# Mutating an antibody Fv against a GIY-YIG protein

The target is a bacterial GIY-YIG domain-containing protein.

Target sequence: MNKKSIQLDWKGYFEYTDGNVQKYAPTKAGVYKIGIKQKDEKLAVRYVGQANDLDRRLKEHLDLDNEPNECLVERLRKYHAEFSFAEVSTQSDRDGAEKALYDFYKPACNDADTIPNGPDIEINPR

Starting Fv, numbered sequentially along each chain: VH: EVQLVQSGAEVKKPGASVKVSCKASGYTFTSHFMHWVRQAPGQGLEWMGRISSSSGETNYAQKFQGRVTMTRDTSISTAYMELSRLRSDDTAVYYCARGILNYWGQGTLVTVSS VL: QSVLTQPPSVSEAPRQRVTISCSGSSSNIGKSEVHWYQQLPGKAPKLLIYYDSRRFAGVSDRFSGSKSGTSASLAISGLQSEDEADYYCAAVDRSLREVVFGGGTKLTVL

Predicted structure:
Amino acid sequence: MNKKSIQLDWKGYFEYTDGNVQKYAPTKAGVYKIGIKQKDEKLAVRYVGQANDLDRRLKEHLDLDNEPNECLVERLRKYHAEFSFAEVSTQSDRDGAEKALYDFYKPACNDADTIPNGPDIEINPR
Amino acid sequence: EVQLVQSGAEVKKPGASVKVSCKASGYTFTSHFMHWVRQAPGQGLEWMGRISSSSGETNYAQKFQGRVTMTRDTSISTAYMELSRLRSDDTAVYYCARGILNYWGQGTLVTVSS
Amino acid sequence: QSVLTQPPSVSEAPRQRVTISCSGSSSNIGKSEVHWYQQLPGKAPKLLIYYDSRRFAGVSDRFSGSKSGTSASLAISGLQSEDEADYYCAAVDRSLREVVFGGGTKLTVL
Repeated sequence: MNKKSIQLDWKGYFEYTDGNVQKYAPTKAGVYKIGIKQKDEKLAVRYVGQANDLDRRLKEHLDLDNEPNECLVERLRKYHAEFSFAEVSTQSDRDGAEKALYDFYKPACNDADTIPNGPDIEINPR
Repeated sequence: EVQLVQSGAEVKKPGASVKVSCKASGYTFTSHFMHWVRQAPGQGLEWMGRISSSSGETNYAQKFQGRVTMTRDTSISTAYMELSRLRSDDTAVYYCARGILNYWGQGTLVTVSS
Repeated sequence: QSVLTQPPSVSEAPRQRVTISCSGSSSNIGKSEVHWYQQLPGKAPKLLIYYDSRRFAGVSDRFSGSKSGTSASLAISGLQSEDEADYYCAAVDRSLREVVFGGGTKLTVL
């Protein structure tokens, strides 16, 4: 069976604030990346995820007192962060895309034990 | 292998304090919140609070605010929960649990009796 | 009184299917992912289902989770005697800023 390939239409990166999430993130299903600005001014992807509602999920991560990911909380408090997202309508494709993003970036804030068992798909990670 | 190993059972009198330890291994201690959850005999689970293993910042359930103190020692990958001014209804098993509560310690029975 | 409401007990025959409900509000289940825990007698809880419907590593596909609005459900098919346990739902309540649990459901396989 040939490996499924999905061409993701990435938007961003945008500065990670409630205002920019409201402005740019749709209430649609998709996958997303959170990048942290490094000392050399490059963004490093530190968290990848998926959601049924990108706008809601990205706002939820900014509610730091309730955010369950400590690595992400510590970075969002201390550093300049940006986000990027792509719409992905089916759960199966989101699971596959999240898995592929995790495998590509190995983001420091993702817990490998919570990455979904998704189909093995090929995507453009950026 | 993620493991959370807690200190042993304790018997306390009303008015005393208890400090339970939770030693973590098998993961990067400073990358995951540590939660404390208790369970009175025959009762359900009750969240007490969490501590950032990295910064030490805490968030306590309102019910325990003023009586609970959570700390950690990153050099030995250990979290602590101290509950003061104990009373008989604090008799419970106290658990540590990591992250989204995906790994749990074995529990520490604290008995408060006169 | 738990913030999330679960039936105190459910029972069903071996090899049958049972569902366990978890009812919350817009400040918890409506805005946060639901997790489900199994607690065998005398043991610490263990994660079964996280982020509403994902099975944790090593969990049988007989367990499934779903969420609609402010309610969530755990389904267990092909019931076995080793499924006898207490089951808890959990979510963050964003108004209280706390993790909240259901009261727990004791499952009996008859």

Every structure and binding outcome here comes from prediction, not from measurement.

## Design 1: light-chain position 33

The first mutation puts serine in place of light-chain Glu33, in CDR-L1. The glutamate forms a salt bridge with target Arg57 but also lies near the like charge of target Glu60.

Predicted binding is improved, and this design becomes the current lead. Ser33 hydrogen-bonds to target Arg56 and Glu60, while light-chain Lys31 and Tyr51 gain hydrogen bonds to target Arg56 and Arg57, respectively. A short hydroxyl side chain probably lets the loop settle against this helix, and relief of the repulsion may help.

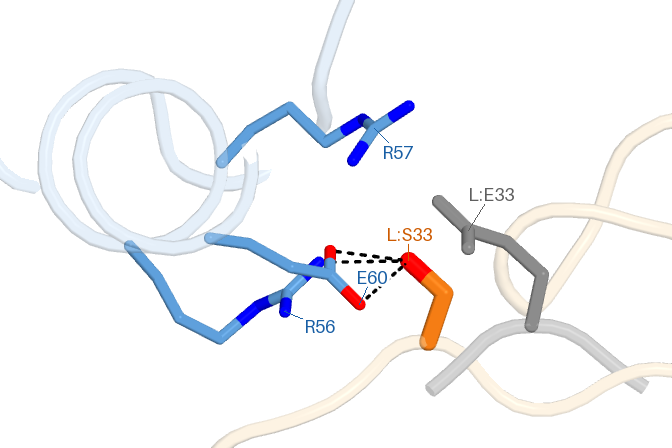
Serine in place of light-chain Glu33 beside target Arg56, Arg57 and Glu60, with the old side chain gray, the new one orange and target residues blue. These views use one predicted model apiece and draw its polar contacts as dashes; a bond that most other predictions lack is treated as absent in the text.

## Design 2: light-chain positions 97 and 98

CDR-L3 takes glutamate in place of light-chain Arg97 and valine in place of light-chain Glu98. The arginine pairs with target Asp65, while Glu98 only grazes target Asn66.

This design underperforms the current lead in silico. Glu97 sets a negative charge beside Asp65, and Val98 remains marginal to the interface. Repulsion is a plausible cause, though the two mutations cannot be separated.

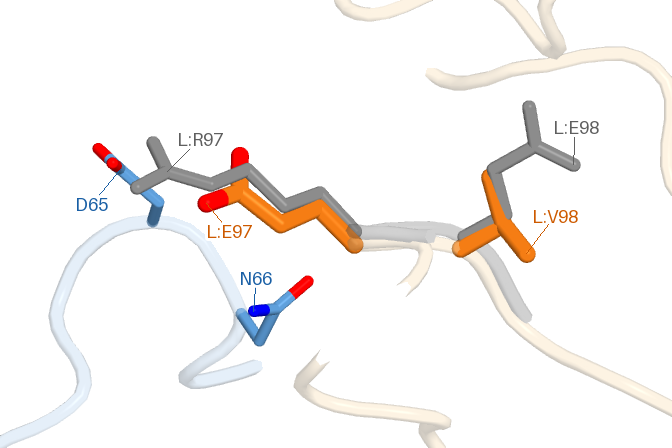
Glutamate and valine in place of light-chain Arg97 and Glu98, near target Asp65 and Asn66.

## Design 3: heavy-chain position 98

Serine goes in place of heavy-chain Arg98, which forms a salt bridge from the base of CDR-H3 to target Asp111.

The result is a large predicted loss. Ser98 makes no lasting contact with the target, and heavy-chain His32 also loses its packing against Asp111. Arginine's reach and positive charge seem to secure this part of the interface.

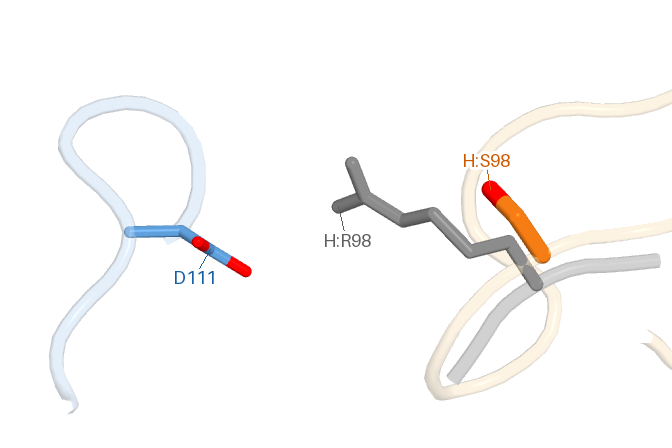
Serine in place of heavy-chain Arg98, with target Asp111.

## Design 4: light-chain positions 53 and 54

CDR-L2 receives asparagine in place of light-chain Ser53 and glutamine in place of light-chain Arg54. The serine hydrogen-bonds to target Asn52. The arginine rests against target Gln50, pairs with target Glu98 and hydrogen-bonds to the backbone of target Thr114.

Together they give a predicted gain and become part of the current lead. Asn53 keeps the bond to Asn52 and adds one to target Gln91. Gln54 still lies against Gln50 and now hydrogen-bonds to Glu98, but gives up Thr114. Amides both donate and accept hydrogen bonds, which may suit this polar patch, although neither mutation can be credited alone.

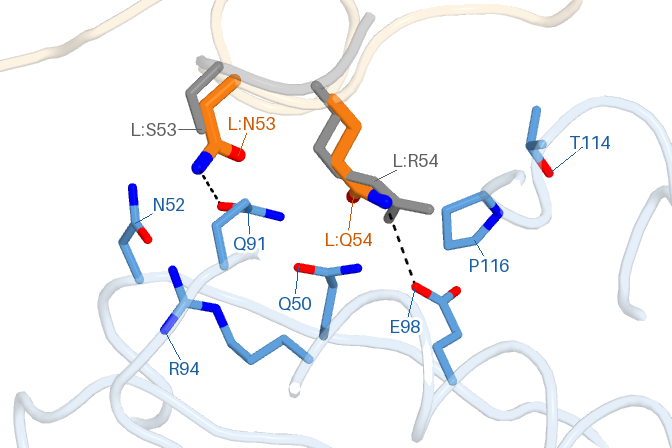
Asparagine and glutamine in place of light-chain Ser53 and Arg54, among target Gln50, Asn52, Gln91, Arg94, Glu98, Thr114 and Pro116.

## Design 5: heavy-chain position 98 and light-chain position 53

This design has leucine in place of heavy-chain Arg98, the partner of target Asp111. It also has aspartate in place of light-chain Asn53, which hydrogen-bonds to target Asn52 and Gln91.

Predicted binding is reduced. Leu98 has no stable target contact and Asp53 only brushes its former partners, although heavy-chain His32 picks up a hydrogen bond to Asp111. Either mutation could be responsible, and the contacts do not show why the loss is milder than in design 3.

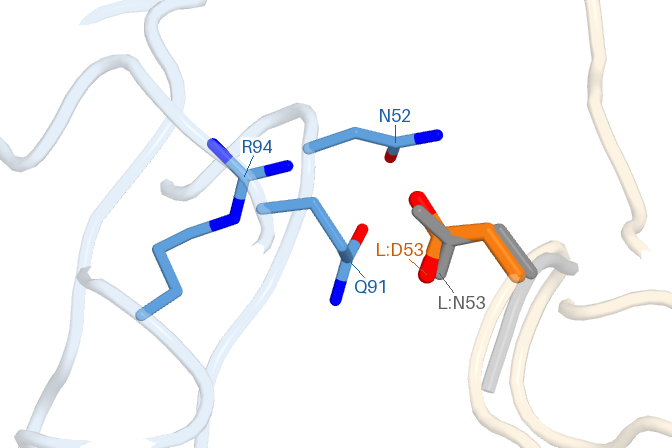
Aspartate in place of light-chain Asn53, near target Asn52, Gln91 and Arg94.

## Design 6: heavy-chain position 50 and light-chain position 53

Here methionine stands in place of heavy-chain Arg50, and tyrosine in place of light-chain Asn53. The arginine, in CDR-H2, hydrogen-bonds to the backbone of target Asp65 and Glu67 and lies against target Asn66. The asparagine bonds to target Asn52 and Gln91.

The pair underperforms badly in silico, and the complex cannot be modelled reliably. Methionine cannot donate arginine's hydrogen bonds and tyrosine may crowd its site, but the share of each is unknown.

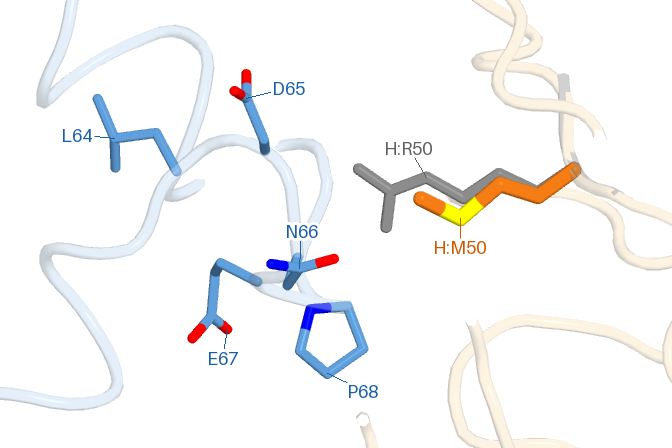
Methionine in place of heavy-chain Arg50, laid onto the earlier design's pose beside target Leu64 through Pro68.

## Design 7: light-chain position 52

The mutation is asparagine in place of light-chain Asp52, a CDR-L2 residue that forms a salt bridge with target Arg56.

Predicted binding is sharply reduced, and no dependable binding arrangement emerges. Asparagine is nearly the same shape as aspartate, so the negative charge is probably what matters opposite Arg56.

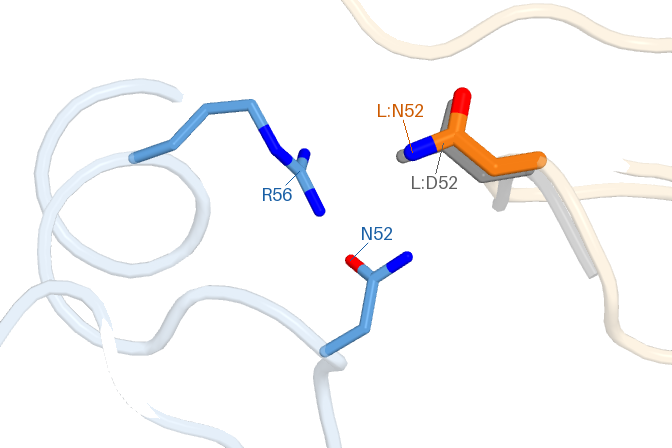
Asparagine in place of light-chain Asp52, with target Asn52 and Arg56.

## Design 8: light-chain position 33

Glutamine goes in place of light-chain Ser33, which hydrogen-bonds to target Arg56 and Glu60.

A large predicted loss follows. Gln33 bonds to target Arg57 instead, and light-chain Lys31 loses its backbone hydrogen bond to Arg56. Glutamine is uncharged yet reaches the same partner as the original glutamate, which suggests that serine's advantage depends on its small size as well as its neutrality.

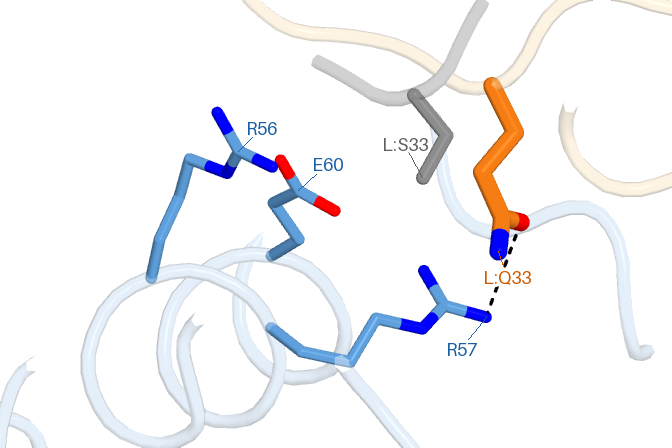
Glutamine in place of light-chain Ser33, beside target Arg56, Arg57 and Glu60.

## Design 9: heavy-chain position 100

CDR-H3 takes phenylalanine in place of heavy-chain Ile100, which sits against target Pro68.

Against the current lead, this design underperforms in silico. Phe100 keeps Pro68 and also reaches target Thr114, but light-chain Lys31 and Ser33 lose their hydrogen bonds to target Arg56. The larger ring may shift the Fv enough that the extra packing costs polar contacts elsewhere.

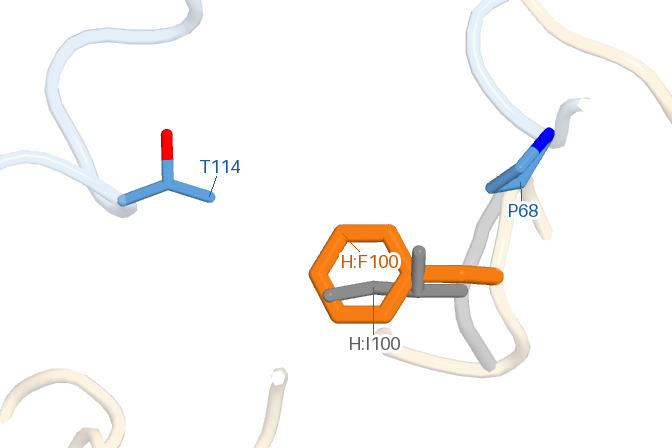
Phenylalanine in place of heavy-chain Ile100, with target Pro68 and Thr114.

## Design 10: light-chain position 32

This design carries leucine in place of light-chain Ser32, a CDR-L1 residue in only faint contact with target Arg56 and Glu60.

Predicted binding is greatly reduced. Leu32 presses against Glu60, while hydrogen bonds disappear between light-chain Lys31 and Arg56 and between heavy-chain Arg50 and target Glu67. A bulky hydrophobic group probably fits poorly on this charged helix, so a residue with little contact of its own is not necessarily free to change.

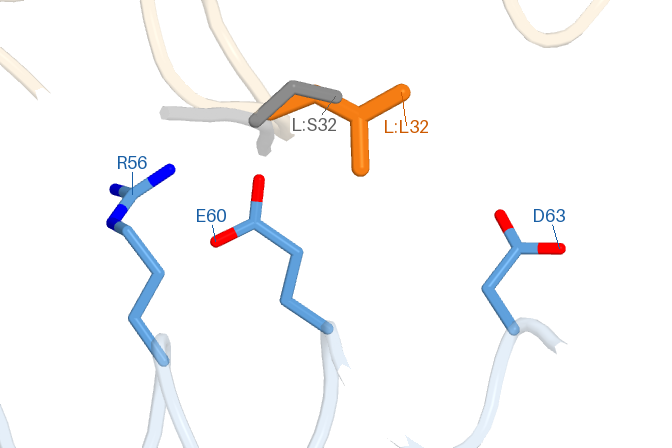
Leucine in place of light-chain Ser32, near target Arg56, Glu60 and Asp63.

## Design 11: heavy-chain position 50

Aspartate is put in place of heavy-chain Arg50, which touches target Asn66 and bonds to the backbone of target Asp65 and Glu67.

The predicted loss is large, and the Fv has no well-defined placement on the target. The loop's backbone carbonyls likely need a long hydrogen-bond donor. Aspartate offers neither length nor a donor, and brings negative charge to an acidic loop.

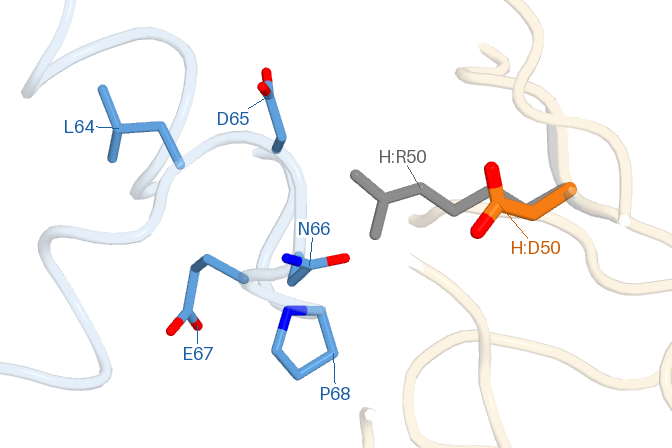
Aspartate in place of heavy-chain Arg50, laid onto the earlier design's pose beside target Leu64 through Pro68.

## Design 12: light-chain position 97

Serine goes in place of light-chain Arg97, the CDR-L3 residue paired with target Asp65.

This design outperforms the current lead in silico and replaces it. Ser97 trades the salt bridge for a hydrogen bond to target Asn66. A small polar residue may fit this loop more easily than a long, flexible arginine, without the repulsion that glutamate brings. In hindsight, losing the salt bridge is unlikely by itself to explain design 2.

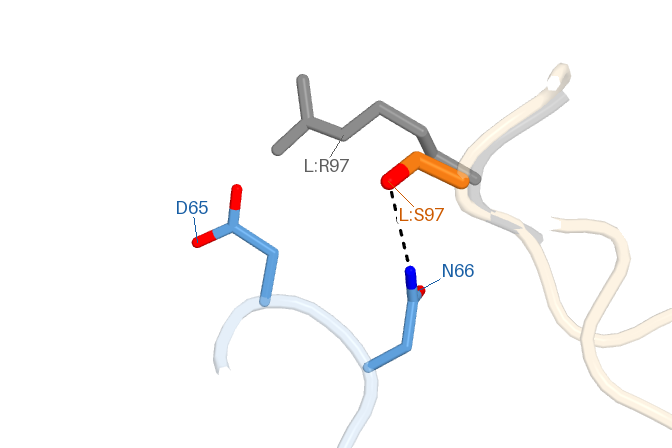
Serine in place of light-chain Arg97, beside target Asp65 and Asn66.

## Design 13: heavy-chain position 50

The mutation is tyrosine in place of heavy-chain Arg50, again the residue that contacts target Asn66 and the backbone of target Asp65 and Glu67.

It falls far short of the current lead in silico. Tyr50 keeps the bond to Asp65 but loses Asn66 and Glu67, and the salt bridge from heavy-chain Glu57 to target Arg77 also goes. A lone hydroxyl apparently cannot replace arginine's charged, branched donor group, a reading that also fits the methionine and aspartate variants.

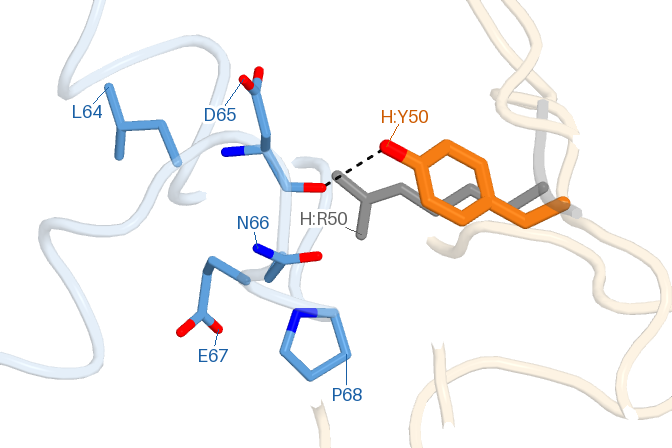
Tyrosine in place of heavy-chain Arg50, beside target Leu64 through Pro68.

## Design 14: light-chain positions 33 and 56

This design combines glutamate in place of light-chain Ser33 with proline in place of light-chain Phe56. The serine bonds to target Arg56 and Glu60, and the phenylalanine, in CDR-L2, lies against target Asp113 and Thr114.

Predicted binding is much reduced, with no trustworthy model of the complex. Glutamate probably brings back the poor fit near Glu60, while proline removes an aromatic surface and constrains the backbone. The starting Fv docks with Glu33 present, so that residue may not be the whole explanation.

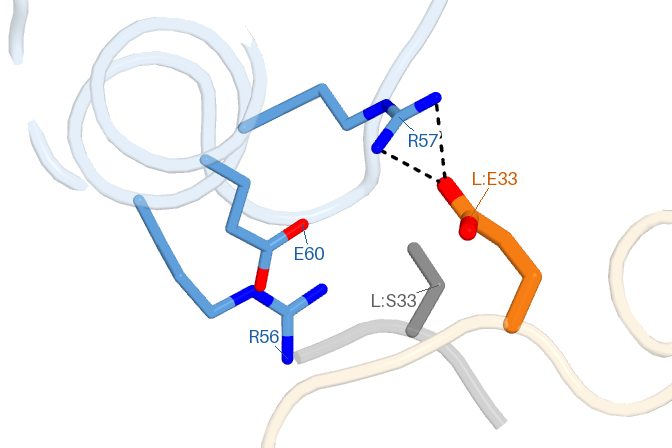
Glutamate in place of light-chain Ser33, with target Arg56, Arg57 and Glu60.

## What this target wants from a binder

The best design overall is design 12, which carries light-chain Ser33, Asn53, Gln54 and Ser97 and leaves the heavy chain unchanged. It far outperforms the starting Fv in silico, and its interface is predicted with confidence.

Final sequence: VH: EVQLVQSGAEVKKPGASVKVSCKASGYTFTSHFMHWVRQAPGQGLEWMGRISSSSGETNYAQKFQGRVTMTRDTSISTAYMELSRLRSDDTAVYYCARGILNYWGQGTLVTVSS VL: QSVLTQPPSVSEAPRQRVTISCSGSSSNIGKSSVHWYQQLPGKAPKLLIYYDNQRFAGVSDRFSGSKSGTSASLAISGLQSEDEADYYCAAVDRSLSEVVFGGGTKLTVL

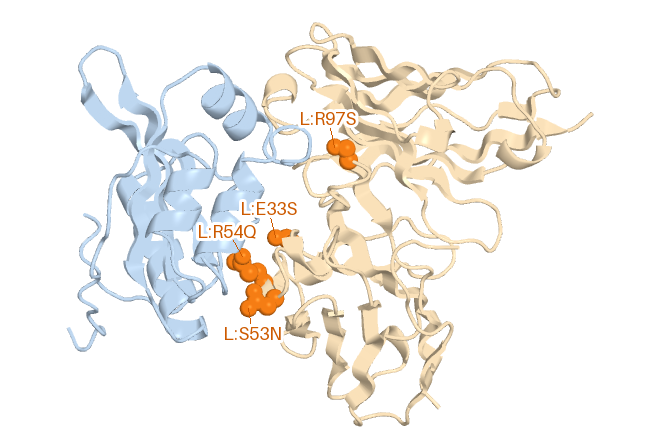
The whole final complex, with the target pale blue, the binder pale orange and side chains that differ from the start as orange spheres.

The predictions favor keeping the charged anchors: heavy-chain Arg50 on the backbone of target Asp65 and Glu67, heavy-chain Arg98 opposite target Asp111, and light-chain Asp52 opposite target Arg56. Heavy-chain Phe33, Ser52 and Ser54 around target Glu70, and light-chain Tyr50 and Phe56 on target Thr114, also carry the modelled interface, though none is tested alone.

Elsewhere, the predictions favor modest, neutral polar side chains. Serine suits light-chain positions 32 and 33 against the helix bearing target Arg56 and Glu60, and light-chain position 97 beside target Asn66. Light-chain Asn53 and Gln54, favored as a pair, meet target Gln91 and Gln50 in the final model.

The predictions argue against added bulk at light-chain positions 32 and 33 or heavy-chain position 100, and against acidic residues facing target Glu60 or Asp65. Salt bridges need judging individually, since some appear indispensable while others give way to hydrogen bonds with a predicted gain.